The starting design is a nanobody set against glutaredoxin, gripping a surface of loops and helices with all three CDRs and part of its framework.

Glutaredoxin sequence: MSDTTPTVTIYSTNWCAFCNTEKQWMDKLGVKYISKNVEEDAGAQKELMEKLGGNFQGVPVTDIGGEIILGFDRMKLQNALKKNDLIPQAV

Starting nanobody sequence: QVQLVESGGALVQPGGSLRLSCAASGFTSSKYLDSWYRQAPGKEREWVAAIWSRGGVASYEDSVKGRFTISRDDARNTVYLQMNSLKPEDTAVYYCARFQPGEYYHESYWGQGTQVTVSS

Predicted structure:
Amino acid sequence: MSDTTPTVTIYSTNWCAFCNTEKQWMDKLGVKYISKNVEEDAGAQKELMEKLGGNFQGVPVTDIGGEIILGFDRMKLQNALKKNDLIPQAV
Amino acid sequence: QVQLVESGGALVQPGGSLRLSCAASGFTSSKYLDSWYRQAPGKEREWVAAIWSRGGVASYEDSVKGRFTISRDDARNTVYLQMNSLKPEDTAVYYCARFQPGEYYHESYWGQGTQVTVSS
């Protein structure tokens, strides 16, 4: 059955500064997300590689309702969050 | 000077086995992701398997899971791909790659490739 609540998943590692910056930014926006550590979790690593078609270029990688955003790209992240009704359209 | 060198590609019959090696030299980082990719003629390069350094986890593309095993020999700075139950669709040039993440930029390194042909 289809998911009635869009999910936000942030793929990260322990050493990734931009991953932490993105999480802090999401916290300020009041957006709930799942953080997955691809360095420590084989399931998360496989999941990410499948979503990227193997084209891994670093973290963070954010999945917002099925849309994959590479890096801490605030414009793309914000647009995807708006599209999924996770933040107001006027922001 | 950093370098990745693949070896072990060969012609094998369906059902056969082969072990690929990727010897790494000149690298100083202890944090990296080693991967195997493959590219058949006229197709896009596809990911096969990956393993993080130093006690890291391994993962596999679904079509090879259970047949292929990625492993590392840290002392020799070499990553392996053990390929069992080979099929004609596994025919490709196999590349090893190392992704070496940094604080503000990322570097990827690629080997030259080694040909694997699975044919009767």

Numbering runs sequentially along each chain and follows no antibody scheme. CDR1 and CDR3 gather around the target's W15 and F56, while CDR2 lies along its stretch from V38 to K46. In the framework, Y37 hydrogen-bonds to the backbone of target G54, W47 rests on target M49, and D62 forms a salt bridge with target K46. Nothing here is measured: every structure and every change in binding is a model's prediction.

The binder's F99, in CDR3, lies against target F56, Q57 and G58. What does F99H do?

Predicted affinity is about the same, and the starting design remains the running best. Histidine touches only F56, which suggests that a smaller ring can supply the contact that matters.

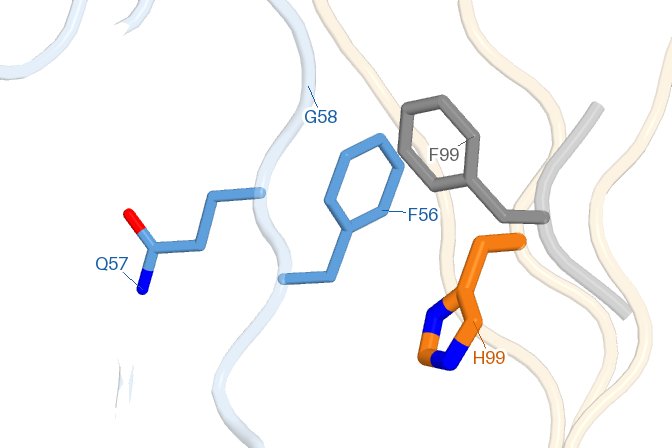
F99H beside target F56, Q57 and G58, with the old side chain gray, the new one orange and target residues blue. These views use one predicted model apiece and draw its polar contacts as dashes; the text follows the consensus of the predictions, so the two can differ.

In CDR2, S59 hydrogen-bonds to target Q45 and touches target K46. How does S59G fare?

The mutant scores below the running best. It cannot be placed reliably on the target, so the loss of serine's side-chain contacts is only a plausible cause.

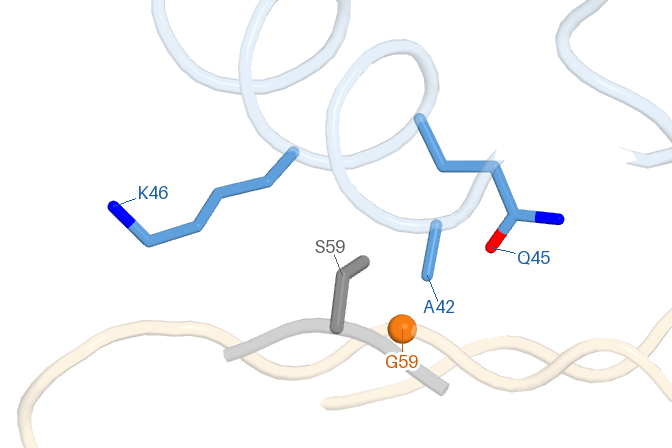
S59G with target A42, Q45 and K46.

P101, in CDR3, rests on target W15. What follows from P101A?

Predicted affinity rises sharply, and this mutant becomes the running best. Alanine still touches W15. Binder W52 gains contact with target Q45, while binder S59 reaches target A42 and loses its hydrogen bond to Q45. Removing proline's backbone constraint may let the interface settle more comfortably.

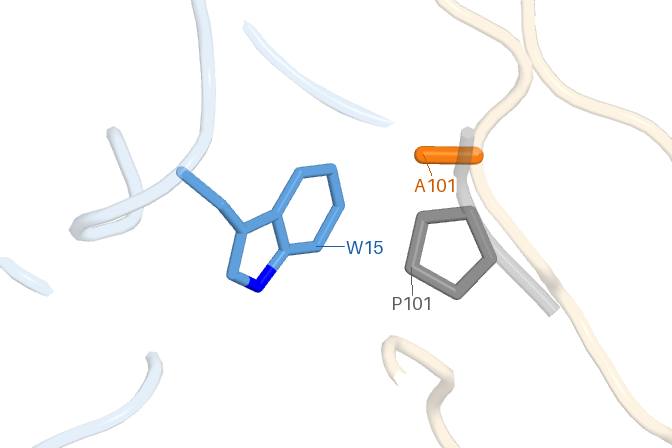
P101A with target W15.

V57, in CDR2, sits against target E40 and A42. How does V57Y compare?

It scores far below the running best. No dependable binding geometry emerges, but tyrosine may be too bulky for the space valine fills.

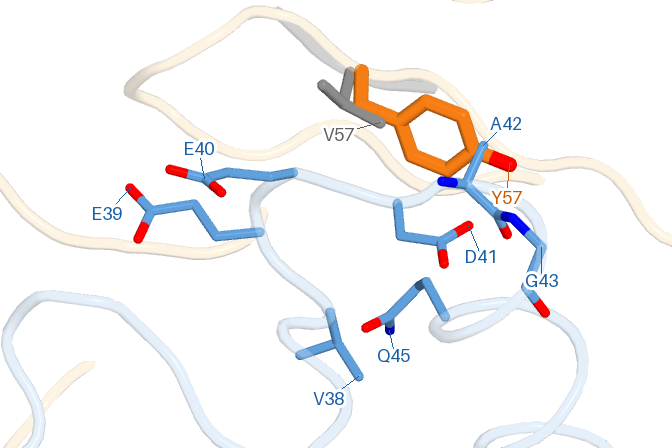
V57Y laid onto the earlier design's pose, near target E39, E40, A42 and Q45.

Binder S59 now touches target A42 and Q45. What happens with S59T?

The mutation is expected to reduce affinity. Threonine meets the same two residues, so the contacts leave the result unexplained.

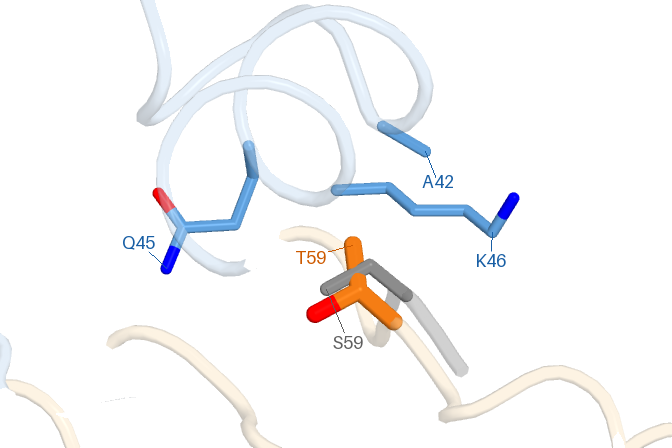
S59T with target A42, Q45 and K46.

G55, in CDR2, makes no consistent contact with the target. What does G55T bring?

Predicted affinity is higher, and G55T joins P101A in the running best. Threonine lies against target E39 and hydrogen-bonds to its backbone. Next door, binder R54 gains a salt bridge to E39 and contact with target W15, which binder W52 releases. Firmer anchoring at E39 probably accounts for the gain.

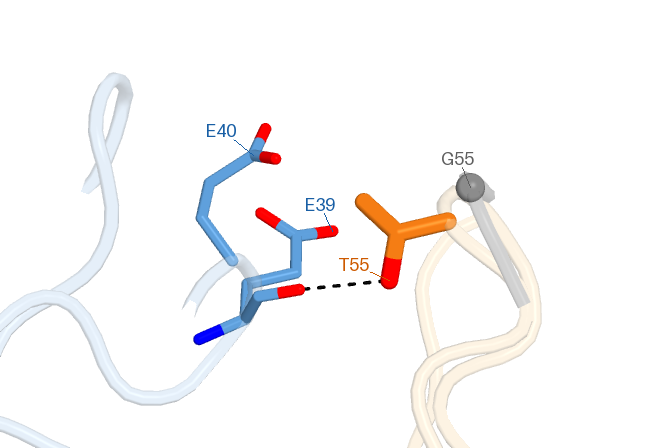
G55T with target E39 and E40.

H106, in CDR3, now only grazes target Q57. What is the effect of H106T?

It is computed to be strongly unfavorable. Threonine touches target Q57 and G58 and hydrogen-bonds to the Q57 backbone, gains that do not explain the drop. The ring's bulk may matter here.

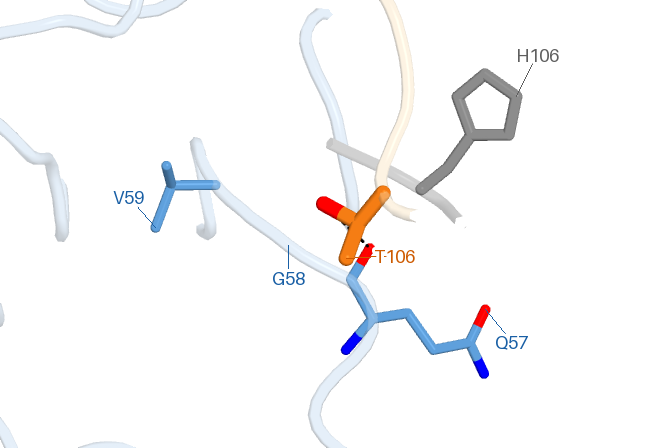
H106T with target Q57, G58 and V59.

L33, in CDR1, leans on target F56. Where does L33G rank?

It scores below the running best. Glycine has no lasting contact, and binder Y37 loses its hydrogen bond to target G54. Binder R45 and H106 gain hydrogen bonds to the target backbone, but these apparently cannot replace the hydrophobic cover on F56.

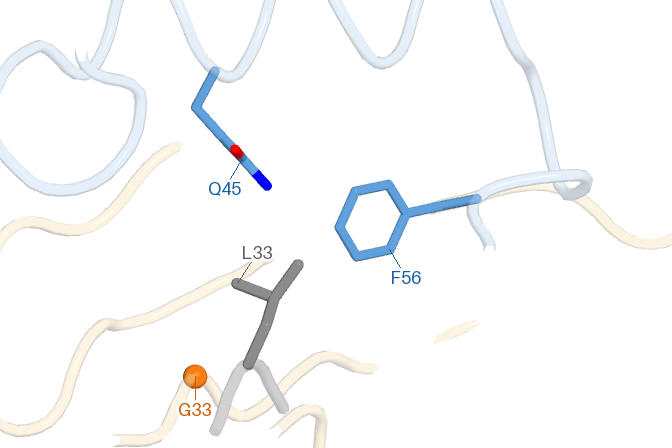
L33G with target Q45 and F56.

R54, in CDR2, touches target W15 and forms salt bridges with target E39 and E40. What comes of R54H?

Predicted affinity falls. Histidine hydrogen-bonds to E39 but gives up W15 and the salt bridges. A mostly neutral side chain probably suits this acidic patch less well.

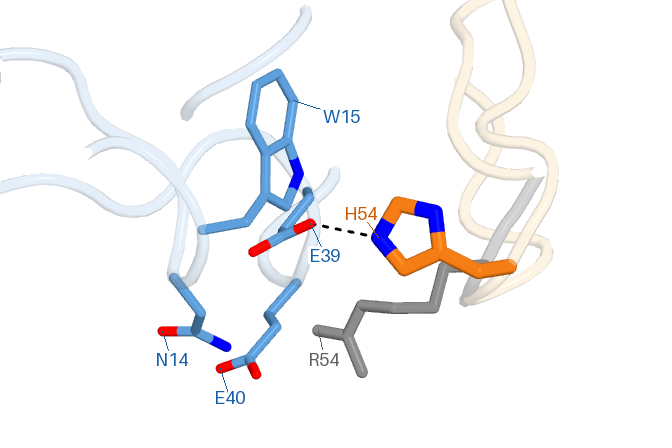
R54H with target W15, E39 and E40.

Binder F99 now rests on target F56 alone. How does F99E turn out?

Predicted affinity is much lower. Glutamate still meets F56, but it likely pays heavily for burying a charge against a nonpolar ring, a cost that histidine would largely escape.

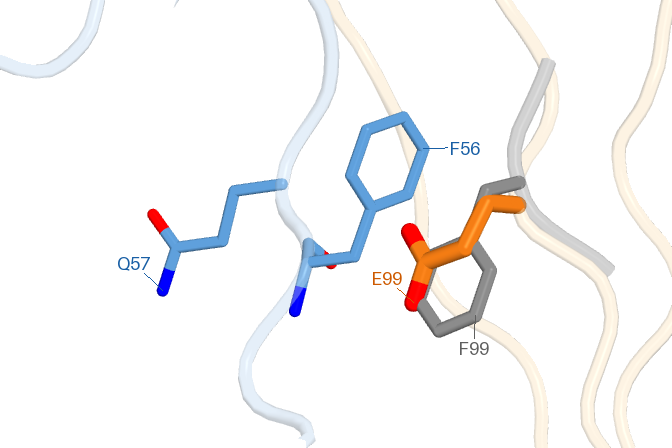
F99E with target F56 and Q57.

G102, in CDR3, brushes target W15. What does G102S do?

The mutant scores about level with the running best and is not carried forward. Serine holds no stable contact, suggesting a peripheral position.

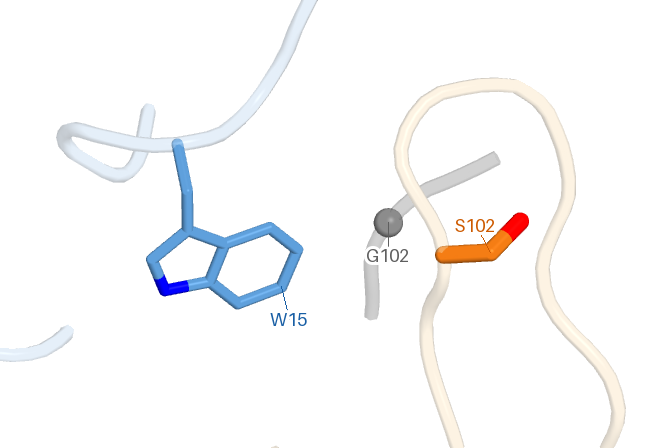
G102S with target W15.

Binder R54 pairs with target E39 and E40 and lies on target W15. How does R54K fare?

Predicted affinity hardly moves, and arginine stays. Lysine only skims E39, while binder H106 settles against target Q57. Taken with R54H, this suggests that positive charge near the acidic patch matters more than any particular salt bridge.

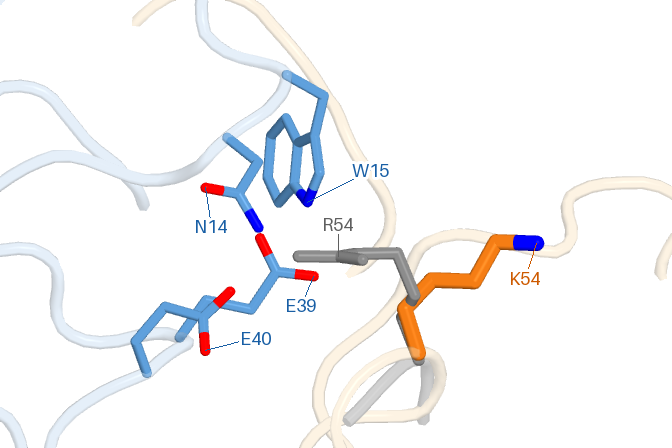
R54K with target W15, E39 and E40.

K31, in CDR1, lies against target W15. What follows from K31R?

The mutation is computed to be roughly neutral and is not kept. Arginine maintains the contact, although binder R54 no longer nestles against target W15 and E39. Either long, positive side chain seems adequate.

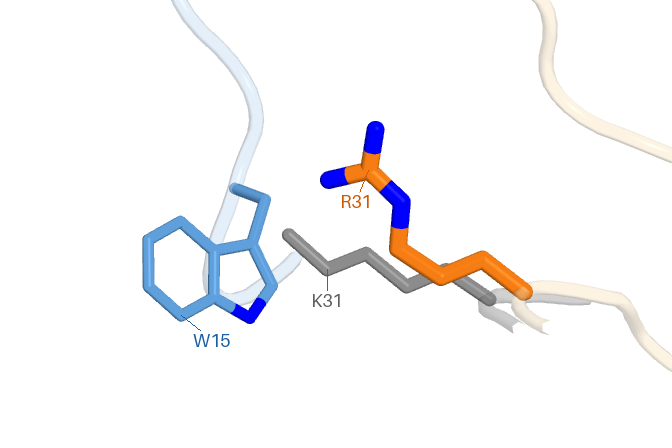
K31R with target W15.

Binder T55 touches target E39 and hydrogen-bonds to its backbone. What happens with T55Y?

Predicted affinity falls steeply. Tyrosine contacts target E39 and E40 without that hydrogen bond, and binder W52 takes over from R54 on target W15. The large ring probably upsets the arrangement that threonine supports.

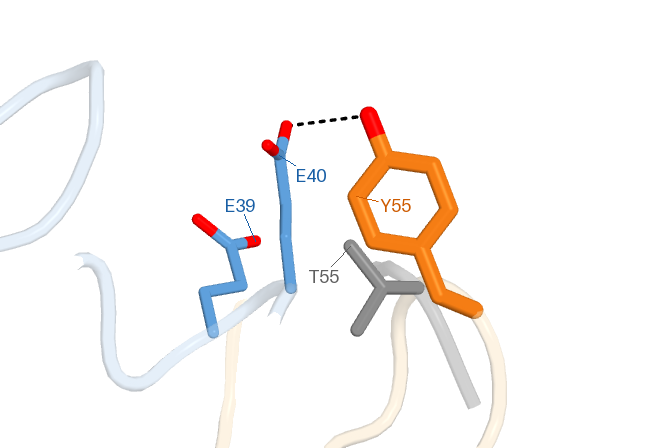
T55Y with target E39 and E40.

With binder K31 still resting on target W15, what does K31W do?

It is expected to reduce affinity. Tryptophan reaches target T13, W15 and E39 and hydrogen-bonds to E39, but binder R54 loses its salt bridge there. Competition for E39, or the loss of lysine's charge, may outweigh the added contact.

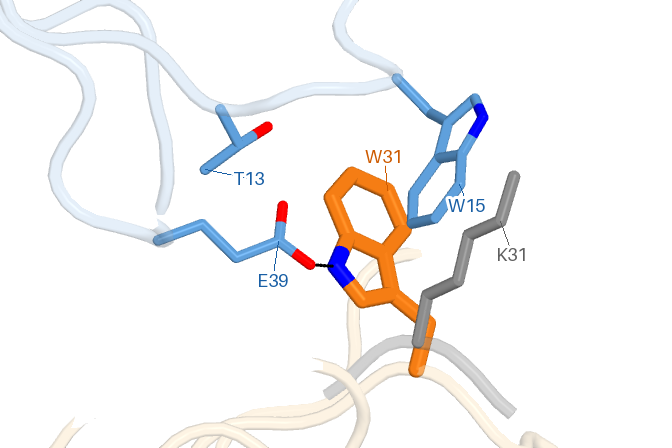
K31W with target T13, W15 and E39.

Y105, in CDR3, makes glancing contact with target Q57. How does Y105I compare?

Predicted affinity is essentially unchanged, and the running best stands. Isoleucine has no persistent partner on the target, so this position probably contributes little.

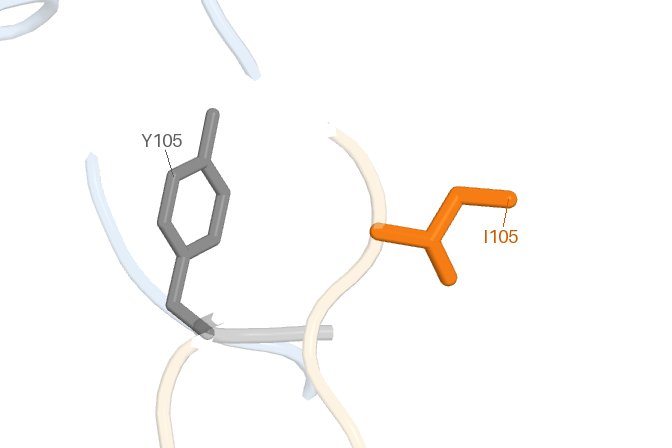
Y105I, with the old binder laid onto the new pose and no target residue close enough to draw.

Binder H106 has only light contact with target Q57. What is the effect of H106W?

It is expected to enhance affinity and is added to the running best. Tryptophan spans target W15, F56, Q57, G58 and V59 and hydrogen-bonds to the V59 backbone. Its broad ring appears to fill a space that histidine and threonine cannot.

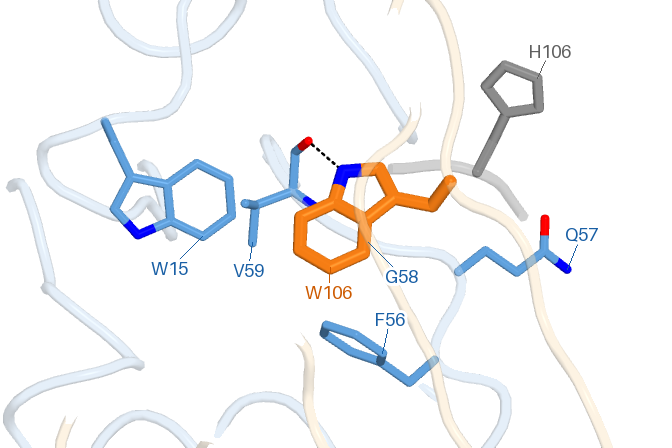
H106W with target W15, F56, Q57, G58 and V59.

Y104, in CDR3, now just reaches target F18. What comes of Y104F?

The mutant scores on a par with the running best, which keeps tyrosine. Phenylalanine makes the same faint contact, so the hydroxyl seems dispensable.

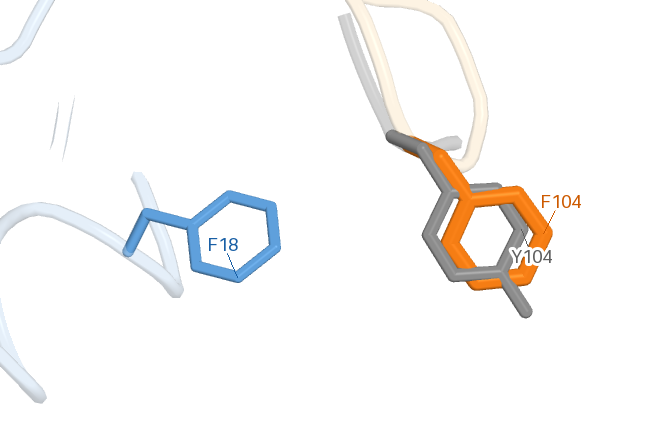
Y104F with target F18.

W52, in CDR2, sits among target V38, E39, Q45 and F56, hydrogen-bonding to Q45 and the V38 backbone. Where does W52L rank?

It scores far below the running best. Leucine retains only the E39 contact, and gains at binder V57 and Y104 do not appear to compensate. The site likely needs both tryptophan's size and its ring NH.

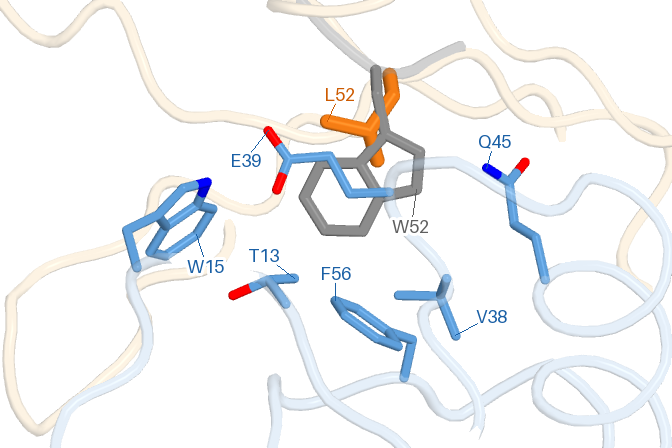
W52L with target V38, E39, Q45 and F56.

The best design overall carries P101A, G55T and H106W. It scores far above the start, and its interface is predicted with confidence.

Final nanobody sequence: QVQLVESGGALVQPGGSLRLSCAASGFTSSKYLDSWYRQAPGKEREWVAAIWSRTGVASYEDSVKGRFTISRDDARNTVYLQMNSLKPEDTAVYYCARFQAGEYYWESYWGQGTQVTVSS

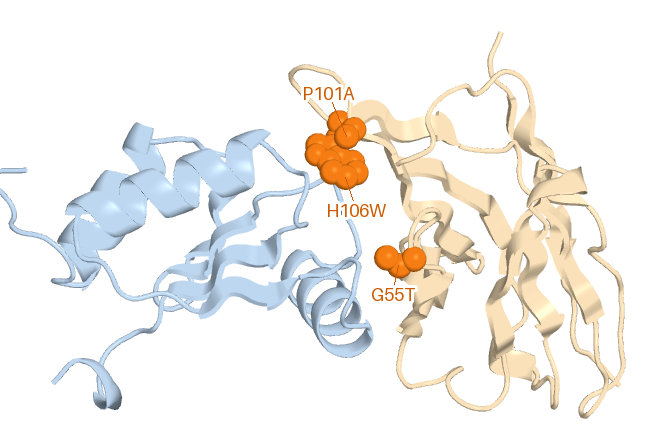
The final complex, with the target pale blue, the binder pale orange and the side chains changed by P101A, G55T and H106W as orange spheres.

Against this target, the predictions favor side chains that combine close packing with a hydrogen bond to exposed loop backbone: binder W52 at target V38, T55 at target E39, and W106 at target V59. They favor covering target F56 with leucine at binder position 33 and an uncharged ring at 99, and meeting target W15 with alanine rather than proline at 101. Lysine or arginine suits binder positions 31 and 54, near target W15 and the acidic E39 and E40. Compact V57 and S59 are preferred beside the target's helix. The framework contacts of Y37, W47 and D62 are present in the final design but untested by mutation, while binder positions 102, 104 and 105 tolerate the changes tried.

The predictions disfavor tyrosine at binder positions 55 and 57, tryptophan at 31, histidine at 54, glutamate at 99, glycine or threonine at 59, and smaller side chains at 33, 52 and 106. Extra contacts alone are a poor guide, since a new side chain must also suit the size and charge of its site and leave its neighbors' useful interactions intact.